The target is a putative translation factor (SUA5) from Betaproteobacteria, possibly one domain of it.

Target sequence: MSGSLAAHYAPTTPLRLVAPAQLADVVDALQQAGRRCAVVCRSPLPQAVSPHALRKLPDDPRGYARALYRALRELDHSAADLIVVEDVPVTPSWAAVTDRLRRSAAGAQATGLRDG

Starting antibody Fv, numbered sequentially along each chain: VH: EVQLQQSGPELVQPGASVKISCKTSGYTFTDHYMHWVKQSHGKSLEWIGGIYAGSGKASYKQSFKDKATLTVDKSSSTAYMELNSLTSEDSAVYYCATGGFGYWGQGTLVTVSA VL: DILLTQSPAILSVSPGERVSFSCRASQSVDIILHWFQQRINGSPRLLIEYASRLVSGIPSRFSGSGSGTDFTLTINSVESEDIADYYCQQIFSLPLTFGSGTKLEIK

Predicted starting complex, target first:
Amino acid sequence: MSGSLAAHYAPTTPLRLVAPAQLADVVDALQQAGRRCAVVCRSPLPQAVSPHALRKLPDDPRGYARALYRALRELDHSAADLIVVEDVPVTPSWAAVTDRLRRSAAGAQATGLRDG
Amino acid sequence: EVQLQQSGPELVQPGASVKISCKTSGYTFTDHYMHWVKQSHGKSLEWIGGIYAGSGKASYKQSFKDKATLTVDKSSSTAYMELNSLTSEDSAVYYCATGGFGYWGQGTLVTVSA
Amino acid sequence: DILLTQSPAILSVSPGERVSFSCRASQSVDIILHWFQQRINGSPRLLIEYASRLVSGIPSRFSGSGSGTDFTLTINSVESEDIADYYCQQIFSLPLTFGSGTKLEIK
């Protein structure tokens, strides 16, 4: 079950979840393509990977949940053109975080549709 | 305001080398990657590689690693691509692109003829 | 390398018609897929980034959708200036790759 509705945040920057095993390679490709990638991770990134902005969150569900929306808000104001979030475990203890991330990604996708 | 001006067409013999320039203006050259893309007649676009202008560090698609050499001249805000050991398969239009592929040069036609 | 297959190779439509371009990736690229237009004798022009985000200055008749492996570019009412080749590009992983292209013709 998600947290309170007051805690929901949908950034204007596109946001997508990426599997932990793919995170470093995806960030590297985006950076080399000249994209400003902001990253939310739980795991350390390799030294050679240097995203535009980074927030490393606690590796426990409660700590992660407490920090998530502030991190997303900060990254949304970092001039990034994509926010990449390392997937969280698919377990009951992470379900509330999973729901928040899913809602944030859906909300960001909706705000990305614009007239030119 | 952002402009990428490429050098003119090249007509060359097999086995020769060419060096294509991409002169830039309207943005901070050293803060961005410059990419090079090949387009053979009637075919799709093919990424050759990219170079970070600030460091001069380049990466290449494996098939171009022994064909292309990317360099930059920071003082003139110009990127270069050298193609060596040319064959008819290298005949194409070559583009430079920056700003996450948001800005492109006008293309340089390279024709390799016997 | 991630292969991007575009279909059909040629679309032929009348002005004012709605047209859709397909791009299929050989493996998931999530939403990290872009669309380009290339007119005859022109350079590629970025239309859509991250599957659905319309680039500033691009007409609103263009839209994009999809994620994972299947992506669509749509022009809701084709105009004569839209005669061009259209390409998708993935920047999900190196090497960066472009799709095979679809030519749009106007009857």
């Amino acid at each position: 079950m998600s947290g309170s509705l007051a805690a929901h945040y949908a950034p204007t920057t596109p946001l997508r979840l990426v599997a932990p095993a793919q995170l470093a390679d995806v960030v590297d490709a985006l950076q080399q393509a000249g994209r400003r990638c902001a990253v939310v991770c739980r795991s350390p990134l390799p030294q050679a990977v240097s995203p535009h902005a980074l927030r490393k969150l606690p590796d426990d569900p409660r700590g992660y949940a407490r920090a998530l929306y502030r991190a997303l808000r900060e990254l949304d104001h970092s001039a990034a053109d994509l926010i990449v979030v390392e997937d969280v475990p698919v377990t009951p203890s992470w379900a509330a975080v999973t729901d928040r991330l899913r809602r944030s990604a859906a909300g960001a996708q909706a705000t990305g549709l614009r007239d030119g | 305001e952002v402009q990428l001006q490429q050098s003119g067409p090249e007509l060359v013999q097999p086995g020769a080398s060419v060096k294509i320039s991409c002169k830039t203006s309207g943005y901070t050259f050293t803060d961005h990657y410059m990419h090079w893309v090949k387009q053979s007649h009637g075919k799709s676009l093919e990424w050759i590689g990219g170079i970070y202008a600030g460091s001069g560090k380049a990466s290449y698609k494996q098939s171009f690693k022994d064909k292309a050499t990317l360099t930059v001249d920071k003082s003139s805000s110009t990127a270069y691509m050298e193609l060596n050991s040319l064959t008819s398969e290298d005949s194409a239009v070559y583009y430079c692109a920056t700003g996450g592929f948001g800005y492109w040069g006008q293309g340089t036609l390279v024709t390799v003829s016997a | 390398d991630i292969l991007l297959t575009q279909s059909p190779a040629i679309l032929s439509v009348s002005p004012g018609e709605r047209v859709s371009f397909s791009c299929r990736a050989s493996q998931s690229v999530d939403i990290i897929l872009h669309w380009f237009q290339q007119r005859i004798n022109g350079s590629p022009r970025l239309l859509i980034e991250y599957a659905s985000r319309l680039v500033s200055g691009i007409p609103s008749r263009f839209s994009g959708s999809g994620s994972g492996t299947d992506f669509t570019l749509t022009i809701n009412s084709v105009e004569s200036e839209d005669i061009a080749d259209y390409y998708c590009q993935q920047i999900f992983s190196l090497p960066l790759t472009f799709g095979s292209g679809t030519k749009l013709e106007i009857k």

All structures here are computed rather than measured, and every statement about binding is a prediction drawn from a modelled interface.

Step 1 is light-chain p.Ser93Asp, in CDR-L3, where the serine only grazes target Ala29. The p.Ser93Asp variant is predicted to bind much less strongly than the parent, the best design so far, and is set aside. It cannot be placed reliably on the target. A carboxylate may be unwelcome beside a helix that carries target Asp25 and Asp28, although no contact demonstrates this.

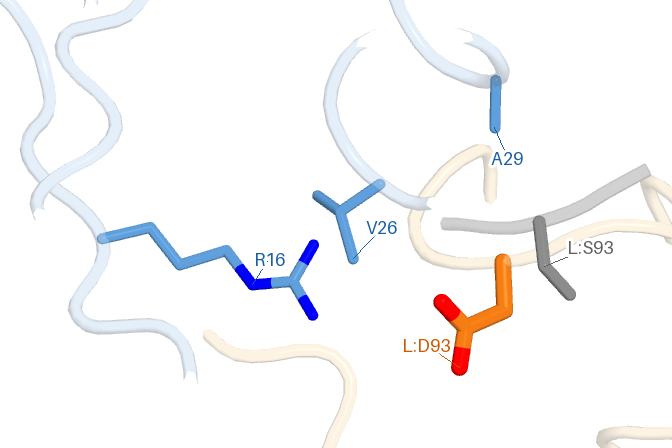
Light-chain p.Ser93Asp with target Arg16, Val26 and Ala29; in close-ups the old side chain is gray, the new one orange and target residues blue. Only one of the repeated predictions is pictured each time, with dashes for its possible hydrogen bonds; the text goes by what most predictions agree on, which may be fewer bonds.

Step 2 pairs heavy-chain p.Phe101Arg with light-chain p.Leu54Tyr. Phe101, in CDR-H3, rests against target Ala33, while Leu54, in CDR-L2, brushes target Asp115 and Gly116. The binder with both swaps should bind the target less avidly than the parent, which is kept. Its placement is uncertain. Arginine is plausibly a poor partner for an alanine methyl group, but the swaps cannot be separated.

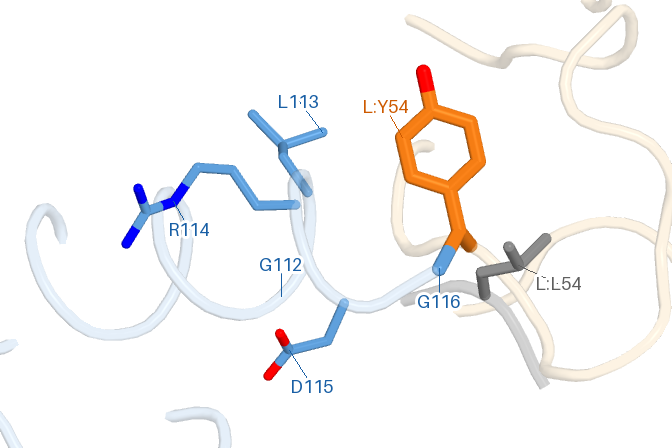
Light-chain p.Leu54Tyr with target residues Gly112 to Gly116.

Step 3 is light-chain p.Ser93Thr/p.Leu96Pro, both in CDR-L3. Ser93 lies just within reach of target Ala29, and Leu96 presses against target Ala33. This variant binds the target worse, probably, and is dropped. No dependable arrangement emerges. Proline could shorten the nonpolar reach toward Ala33 and constrain the loop, though the threonine may also contribute.

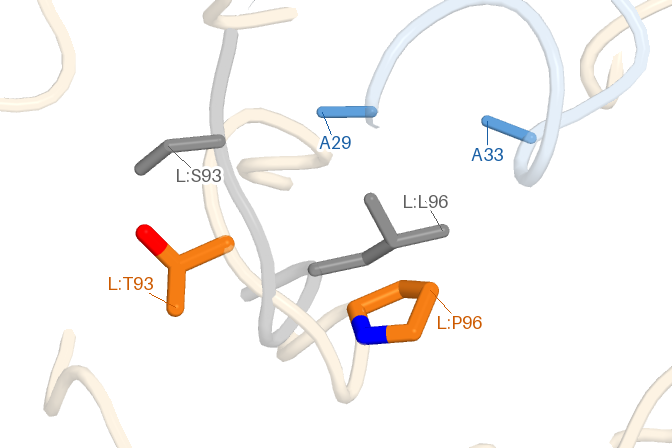
Light-chain p.Ser93Thr/p.Leu96Pro with target Ala29 and Ala33.

Step 4 is light-chain p.Leu54Gln/p.Leu94Phe. Leu54 skims the target's C-terminus, and Leu94, in CDR-L3, sits against target Ala29. The double variant is expected to bind much less strongly, so the parent stands. The model settles on no clear complex. One possibility is that a rigid ring fits less well against the helix than leucine does.

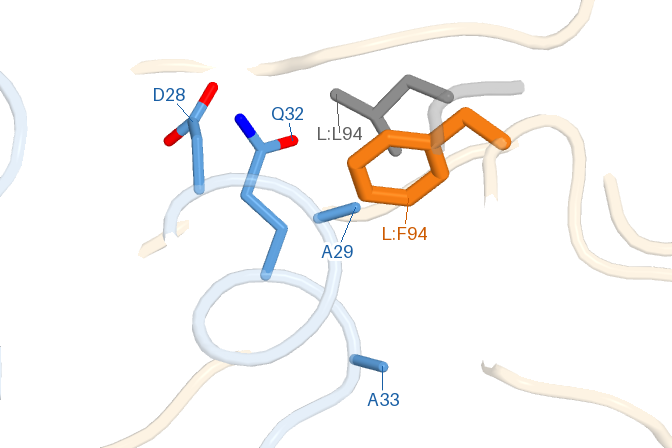
Light-chain p.Leu94Phe with target Asp28, Ala29, Gln32 and Ala33.

Step 5 is heavy-chain p.Tyr33Ile, in CDR-H1, where the tyrosine lies against target Gln31 and Gln32. The binder with p.Tyr33Ile should bind the target far less avidly than the parent and is not retained. Its position on the target is unresolved. Isoleucine is shorter and cannot hydrogen-bond through its side chain, which likely suits these glutamines poorly.

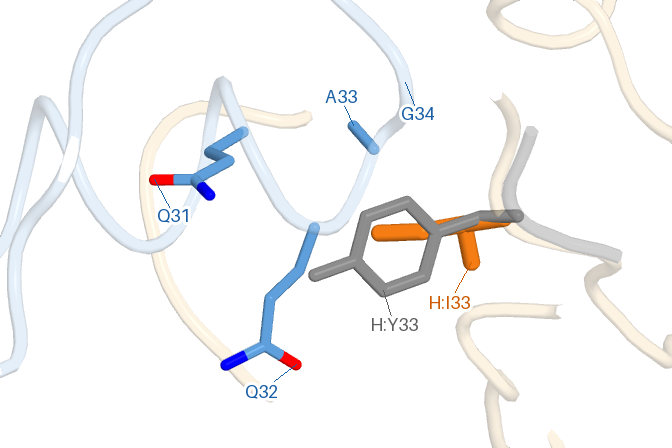
Heavy-chain p.Tyr33Ile, laid onto the parent's pose, with target Gln31, Gln32, Ala33 and Gly34.

Step 6 combines heavy-chain p.His35Tyr with light-chain p.Arg53Tyr/p.Leu96Gln. His35, in CDR-H1, hydrogen-bonds to the backbone of target Gln32; Arg53, in CDR-L2, leans on target Pro14; and Leu96 meets target Ala33. The triple variant binds the target about equally, probably, and the parent is kept. The Fv docks differently, with heavy-chain Tyr35 hydrogen-bonding to target Asp99, light-chain Tyr53 against target Tyr9 and Tyr69, and light-chain Gln96 without a lasting partner. The tie therefore says little about whether the original site tolerates these swaps.

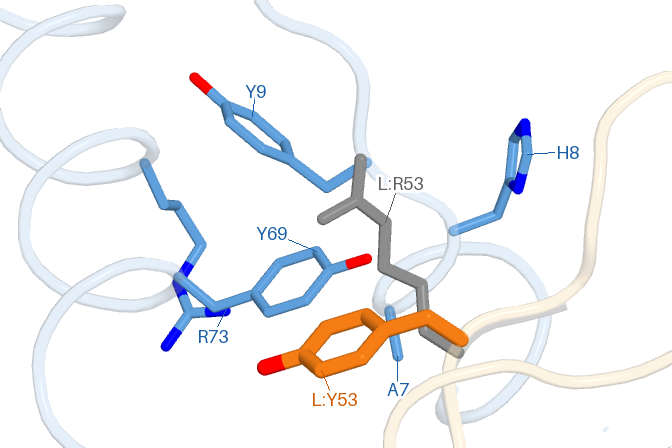
Light-chain p.Arg53Tyr, with the parent laid onto the new pose, beside target Ala7, His8, Tyr9, Tyr69 and Arg73.

Step 7 is light-chain p.Phe92Trp, in CDR-L3, where the phenylalanine contacts target Val26. The p.Phe92Trp variant is predicted to bind much more strongly and becomes the parent. Tryptophan keeps Val26 and also reaches target Val18, while light-chain Tyr50 gains contact with target Arg35. The larger indole likely covers more of the hydrophobic patch formed by these valines, one on a helix and the other on a strand.

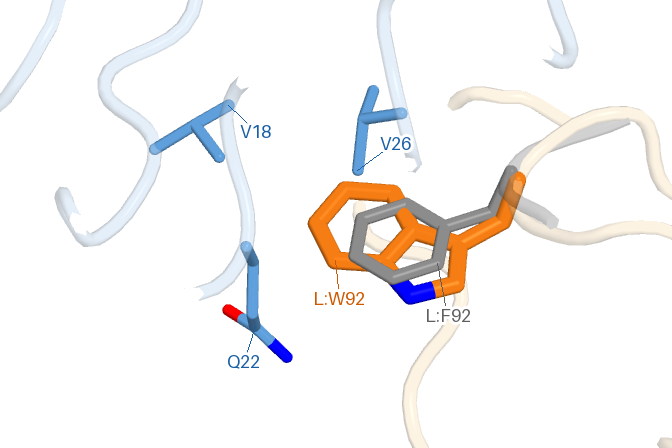
Light-chain p.Phe92Trp with target Val18, Gln22 and Val26.

Step 8 combines heavy-chain p.Tyr33Ile with light-chain p.Ile31Met/p.Val55His. Tyr33 abuts target Gln31 and Gln32; Ile31, in CDR-L1, lies along target Arg16; and Val55, in CDR-L2, has no persistent contact. The binder with these swaps should bind the target far less avidly than the parent and is discarded. No credible docking results. Given step 5, p.Tyr33Ile may suffice to explain this, leaving the light-chain swaps unjudged.

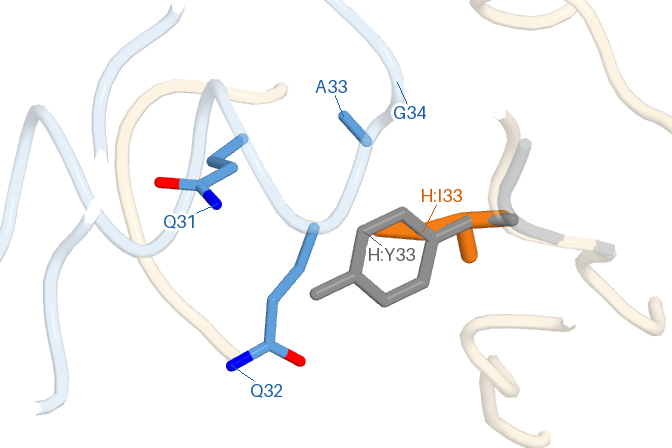
Heavy-chain p.Tyr33Ile, superposed on the parent's pose, with target residues Gln31 to Gly34.

Step 9 joins heavy-chain p.Tyr33His to light-chain p.Arg53Ser/p.Leu94Tyr. Tyr33 covers the same glutamines, Arg53 touches target Pro14 and hydrogen-bonds to the backbone of target Thr12, and Leu94 meets target Ala29. This variant binds the target much worse, probably, and the parent remains. Its binding mode is undefined. Histidine and serine may fall short of the old partners, and light-chain position 94 again receives a ring, but no single cause can be assigned.

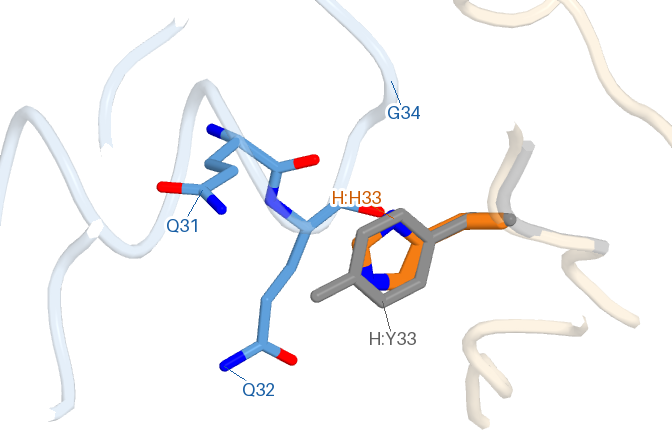
Heavy-chain p.Tyr33His, laid onto the parent's pose, with target Gln31, Gln32 and Gly34.

Step 10 is light-chain p.Glu49Asp/p.Tyr50Asn. Glu49, a framework residue, forms a salt bridge with target Arg35. Tyr50, in CDR-L2, hydrogen-bonds to target Arg35 and Asp81 and lies against both, as well as target Leu82. The double variant is expected to bind much less strongly and is not carried forward. It has no well-defined placement. Both replacements are shorter, so keeping charge and polarity may be insufficient without reach and the aromatic surface.

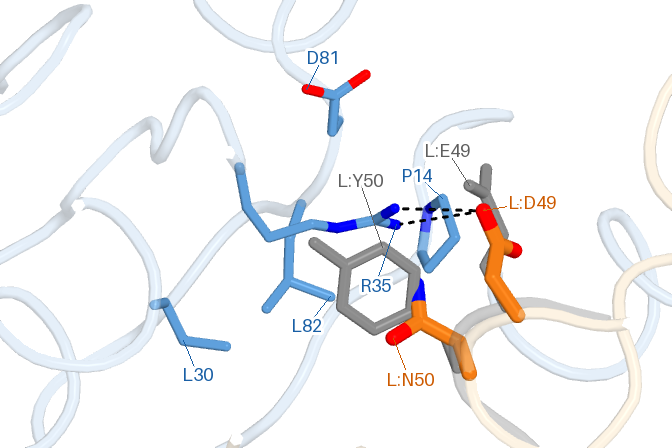
Light-chain p.Glu49Asp/p.Tyr50Asn with target Pro14, Leu30, Arg35, Asp81 and Leu82.

Step 11 is light-chain p.Ile31Leu/p.Leu94His, at residues touching target Arg16 and Ala29, respectively. The binder with this pair should bind the target far less avidly than the parent, which stays. The complex is too uncertain to read contacts from. Every variant so far with a ring at light-chain position 94 fares badly, hinting at a shape preference, although each carries other swaps.

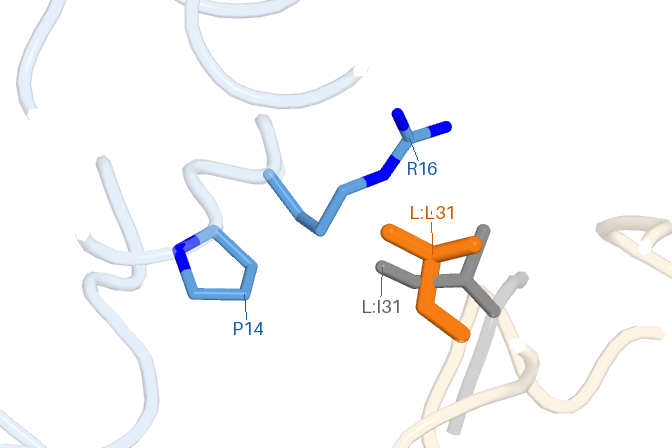
Light-chain p.Ile31Leu, laid onto the parent's pose, with target Pro14 and Arg16.

Step 12 combines heavy-chain p.Tyr33Asp/p.Gly100Val with light-chain p.Ile32Val. Tyr33 adjoins target Gln31 and Gln32; Gly100, in CDR-H3, hydrogen-bonds through its backbone to target Arg35; and Ile32, in CDR-L1, contacts target Leu30 and Leu82. The triple variant binds the target much worse, probably, and is abandoned. It finds no reliable orientation. Lost reach toward the glutamines, crowding of the glycine's backbone bond and thinner cover of the leucines are all possible causes.

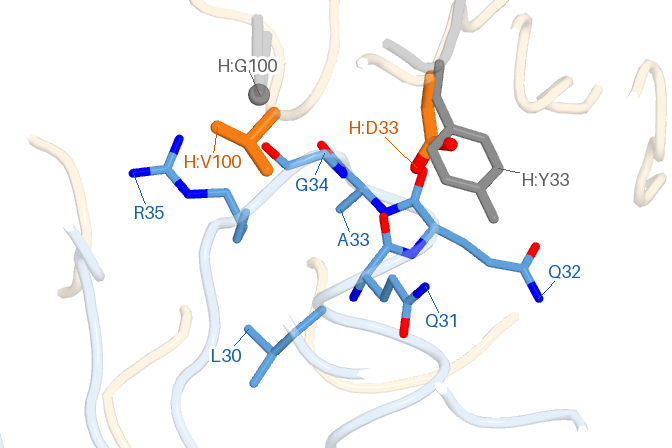
Heavy-chain p.Tyr33Asp/p.Gly100Val, laid onto the parent's pose, with target residues Leu30 to Arg35.

Step 13 combines heavy-chain p.Tyr52Phe/p.Gly99Leu with light-chain p.Trp92Phe. Tyr52, in CDR-H2, has no stable contact; Gly99, in CDR-H3, grazes target Arg35; and Trp92 spans target Val18 and Val26. This variant is predicted to bind less strongly, so the parent is kept. Neither new heavy-chain residue engages the target, and light-chain Phe92 holds Val26 but loses Val18. That mirrors step 7 and is the likeliest explanation, though the heavy-chain swaps may modify the effect.

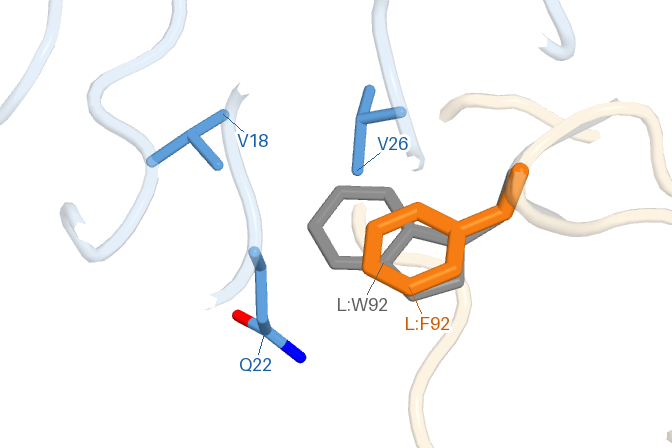
Light-chain p.Trp92Phe with target Val18, Gln22 and Val26.

Step 14 joins heavy-chain p.Tyr33Phe/p.Phe101Gly to light-chain p.Asp30Tyr. Tyr33 meets target Gln31 and Gln32, Phe101 covers target Ala33, and Asp30, in CDR-L1, forms a salt bridge with target Arg16. The binder with these swaps should bind the target far less avidly than the parent and is set aside. No trustworthy complex is obtained. A hydroxyl, a ring and a complementary charge disappear together, and any of these losses could matter.

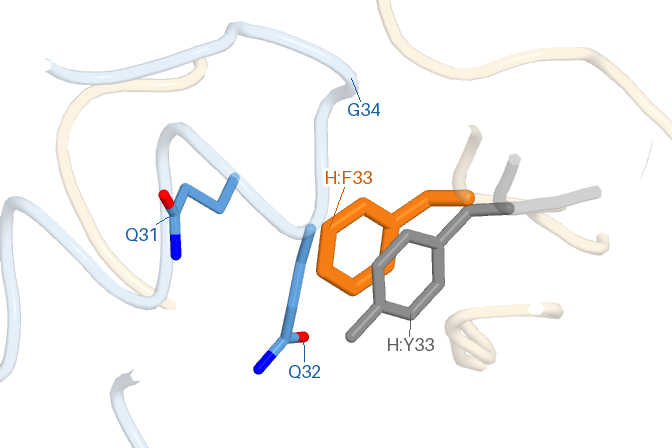
Heavy-chain p.Tyr33Phe with target Gln31, Gln32 and Gly34.

Step 15 is heavy-chain p.Tyr33Arg/p.Tyr52Asn. Tyr33 rests on target Gln31 and Gln32, whereas Tyr52 has no regular partner. The p.Tyr33Arg/p.Tyr52Asn variant binds the target better, probably, and becomes the parent. Arg33 lies along target Gln32 and hydrogen-bonds to its side chain and backbone, while heavy-chain His35 loses its own bond to that backbone. Asn52 makes no steady contact. A long side chain ending in a hydrogen-bond donor may suit this helix end, since tyrosine and arginine offer that and isoleucine, histidine, aspartate and phenylalanine do not. An indirect contribution from Asn52 cannot be excluded.

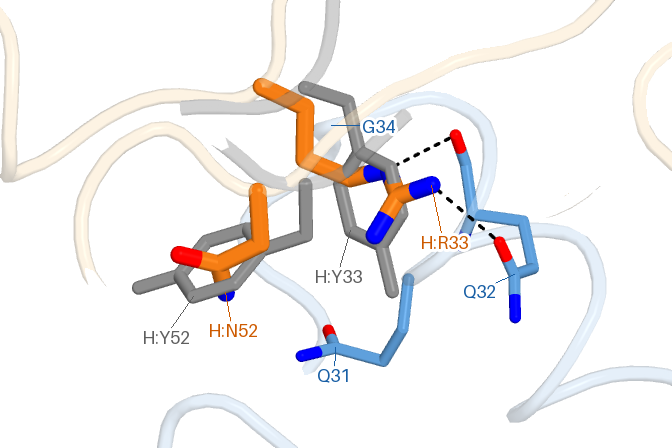
Heavy-chain p.Tyr33Arg/p.Tyr52Asn with target Gln31, Gln32 and Gly34.

Step 16 pairs heavy-chain p.Ala53Thr, in CDR-H2, with light-chain p.Leu54Gln. Neither old residue touches the target consistently in this parent. The double variant is expected to bind about as strongly, and the parent is unchanged. The new residues also stay clear, which may explain the tie, although light-chain Ile91 loses contact with target Arg35. Tolerance of p.Leu54Gln here points toward p.Leu94Phe as the problem in step 4, albeit in a different background.

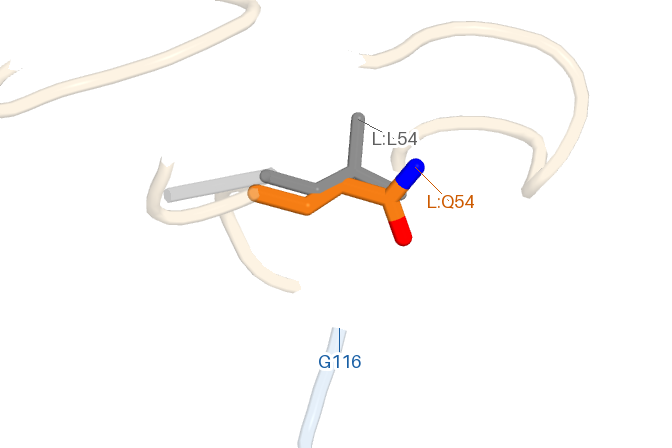
Light-chain p.Leu54Gln with target Gly116.

Step 17 combines heavy-chain p.Gly99Lys with light-chain p.Leu54Gln/p.Ile91Thr. Gly99 brushes target Arg35, Leu54 has no lasting contact, and Ile91, in CDR-L3, sits against target Leu30, Ala33 and Arg35. The binder with these swaps should bind the target more avidly than the parent and replaces it. Lys99 has no steady partner, Gln54 skims target Leu113 and Arg114, and Thr91 keeps only Ala33. Light-chain Ile32 also loses target Leu30. These contacts do not explain the gain, and no single swap can be credited.

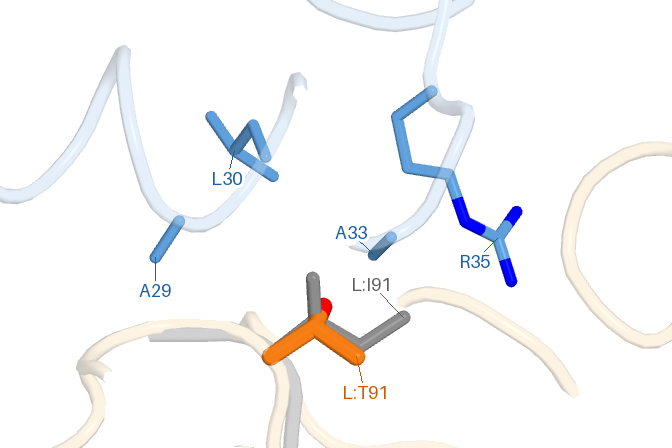
Light-chain p.Ile91Thr with target Ala29, Leu30, Ala33 and Arg35.

The best design overall is the product of step 17, carrying heavy-chain p.Tyr33Arg/p.Tyr52Asn/p.Gly99Lys and light-chain p.Leu54Gln/p.Ile91Thr/p.Phe92Trp. Its interface is modelled with confidence, and it is predicted to bind much more strongly than the starting Fv.

Final sequence: VH: EVQLQQSGPELVQPGASVKISCKTSGYTFTDHRMHWVKQSHGKSLEWIGGINAGSGKASYKQSFKDKATLTVDKSSSTAYMELNSLTSEDSAVYYCATKGFGYWGQGTLVTVSA VL: DILLTQSPAILSVSPGERVSFSCRASQSVDIILHWFQQRINGSPRLLIEYASRQVSGIPSRFSGSGSGTDFTLTINSVESEDIADYYCQQTWSLPLTFGSGTKLEIK

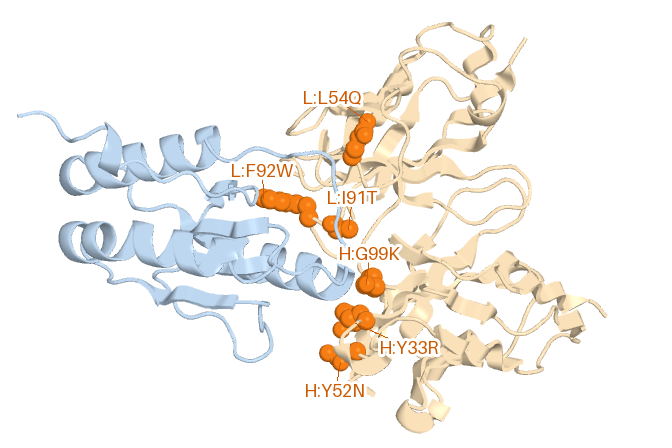
The whole final complex, with the target in pale blue, the binder in pale orange and side chains that differ from the start as orange spheres.

The predictions favor a binder that grips the target helix from Val26 to Ala33, together with the adjoining strands and loops. The clearest preference is for a large aromatic at light-chain position 92, where tryptophan spans target Val18 and Val26. At the helix end, they favor a long hydrogen-bond donor at heavy-chain position 33, with arginine joining heavy-chain Ser59 in bonding to target Gln32. Target Ala33 is enclosed by heavy-chain Phe101 and light-chain Thr91 and Leu96, while heavy-chain His35 bonds to its backbone. Light-chain Leu94 covers target Ala29 and Gln32.

Around this core, the favored design keeps acids opposite the target's arginines, with light-chain Asp30 facing Arg16 and light-chain Glu49 facing Arg35 and Arg114. Heavy-chain Gly100 adds a backbone bond to Arg35. Light-chain Tyr50 supplies a hydrogen bond to target Asp81 and a ring against target Leu82, and light-chain Ile31 and Ile32 give nonpolar cover to target Arg16 and Leu82, respectively.

The predictions argue most directly against aspartate at light-chain position 93 and isoleucine at heavy-chain position 33. More tentatively, because the swaps come in groups, they disfavor rings at light-chain position 94, shortening light-chain Glu49 and Tyr50, and replacing heavy-chain Phe101 or light-chain Asp30.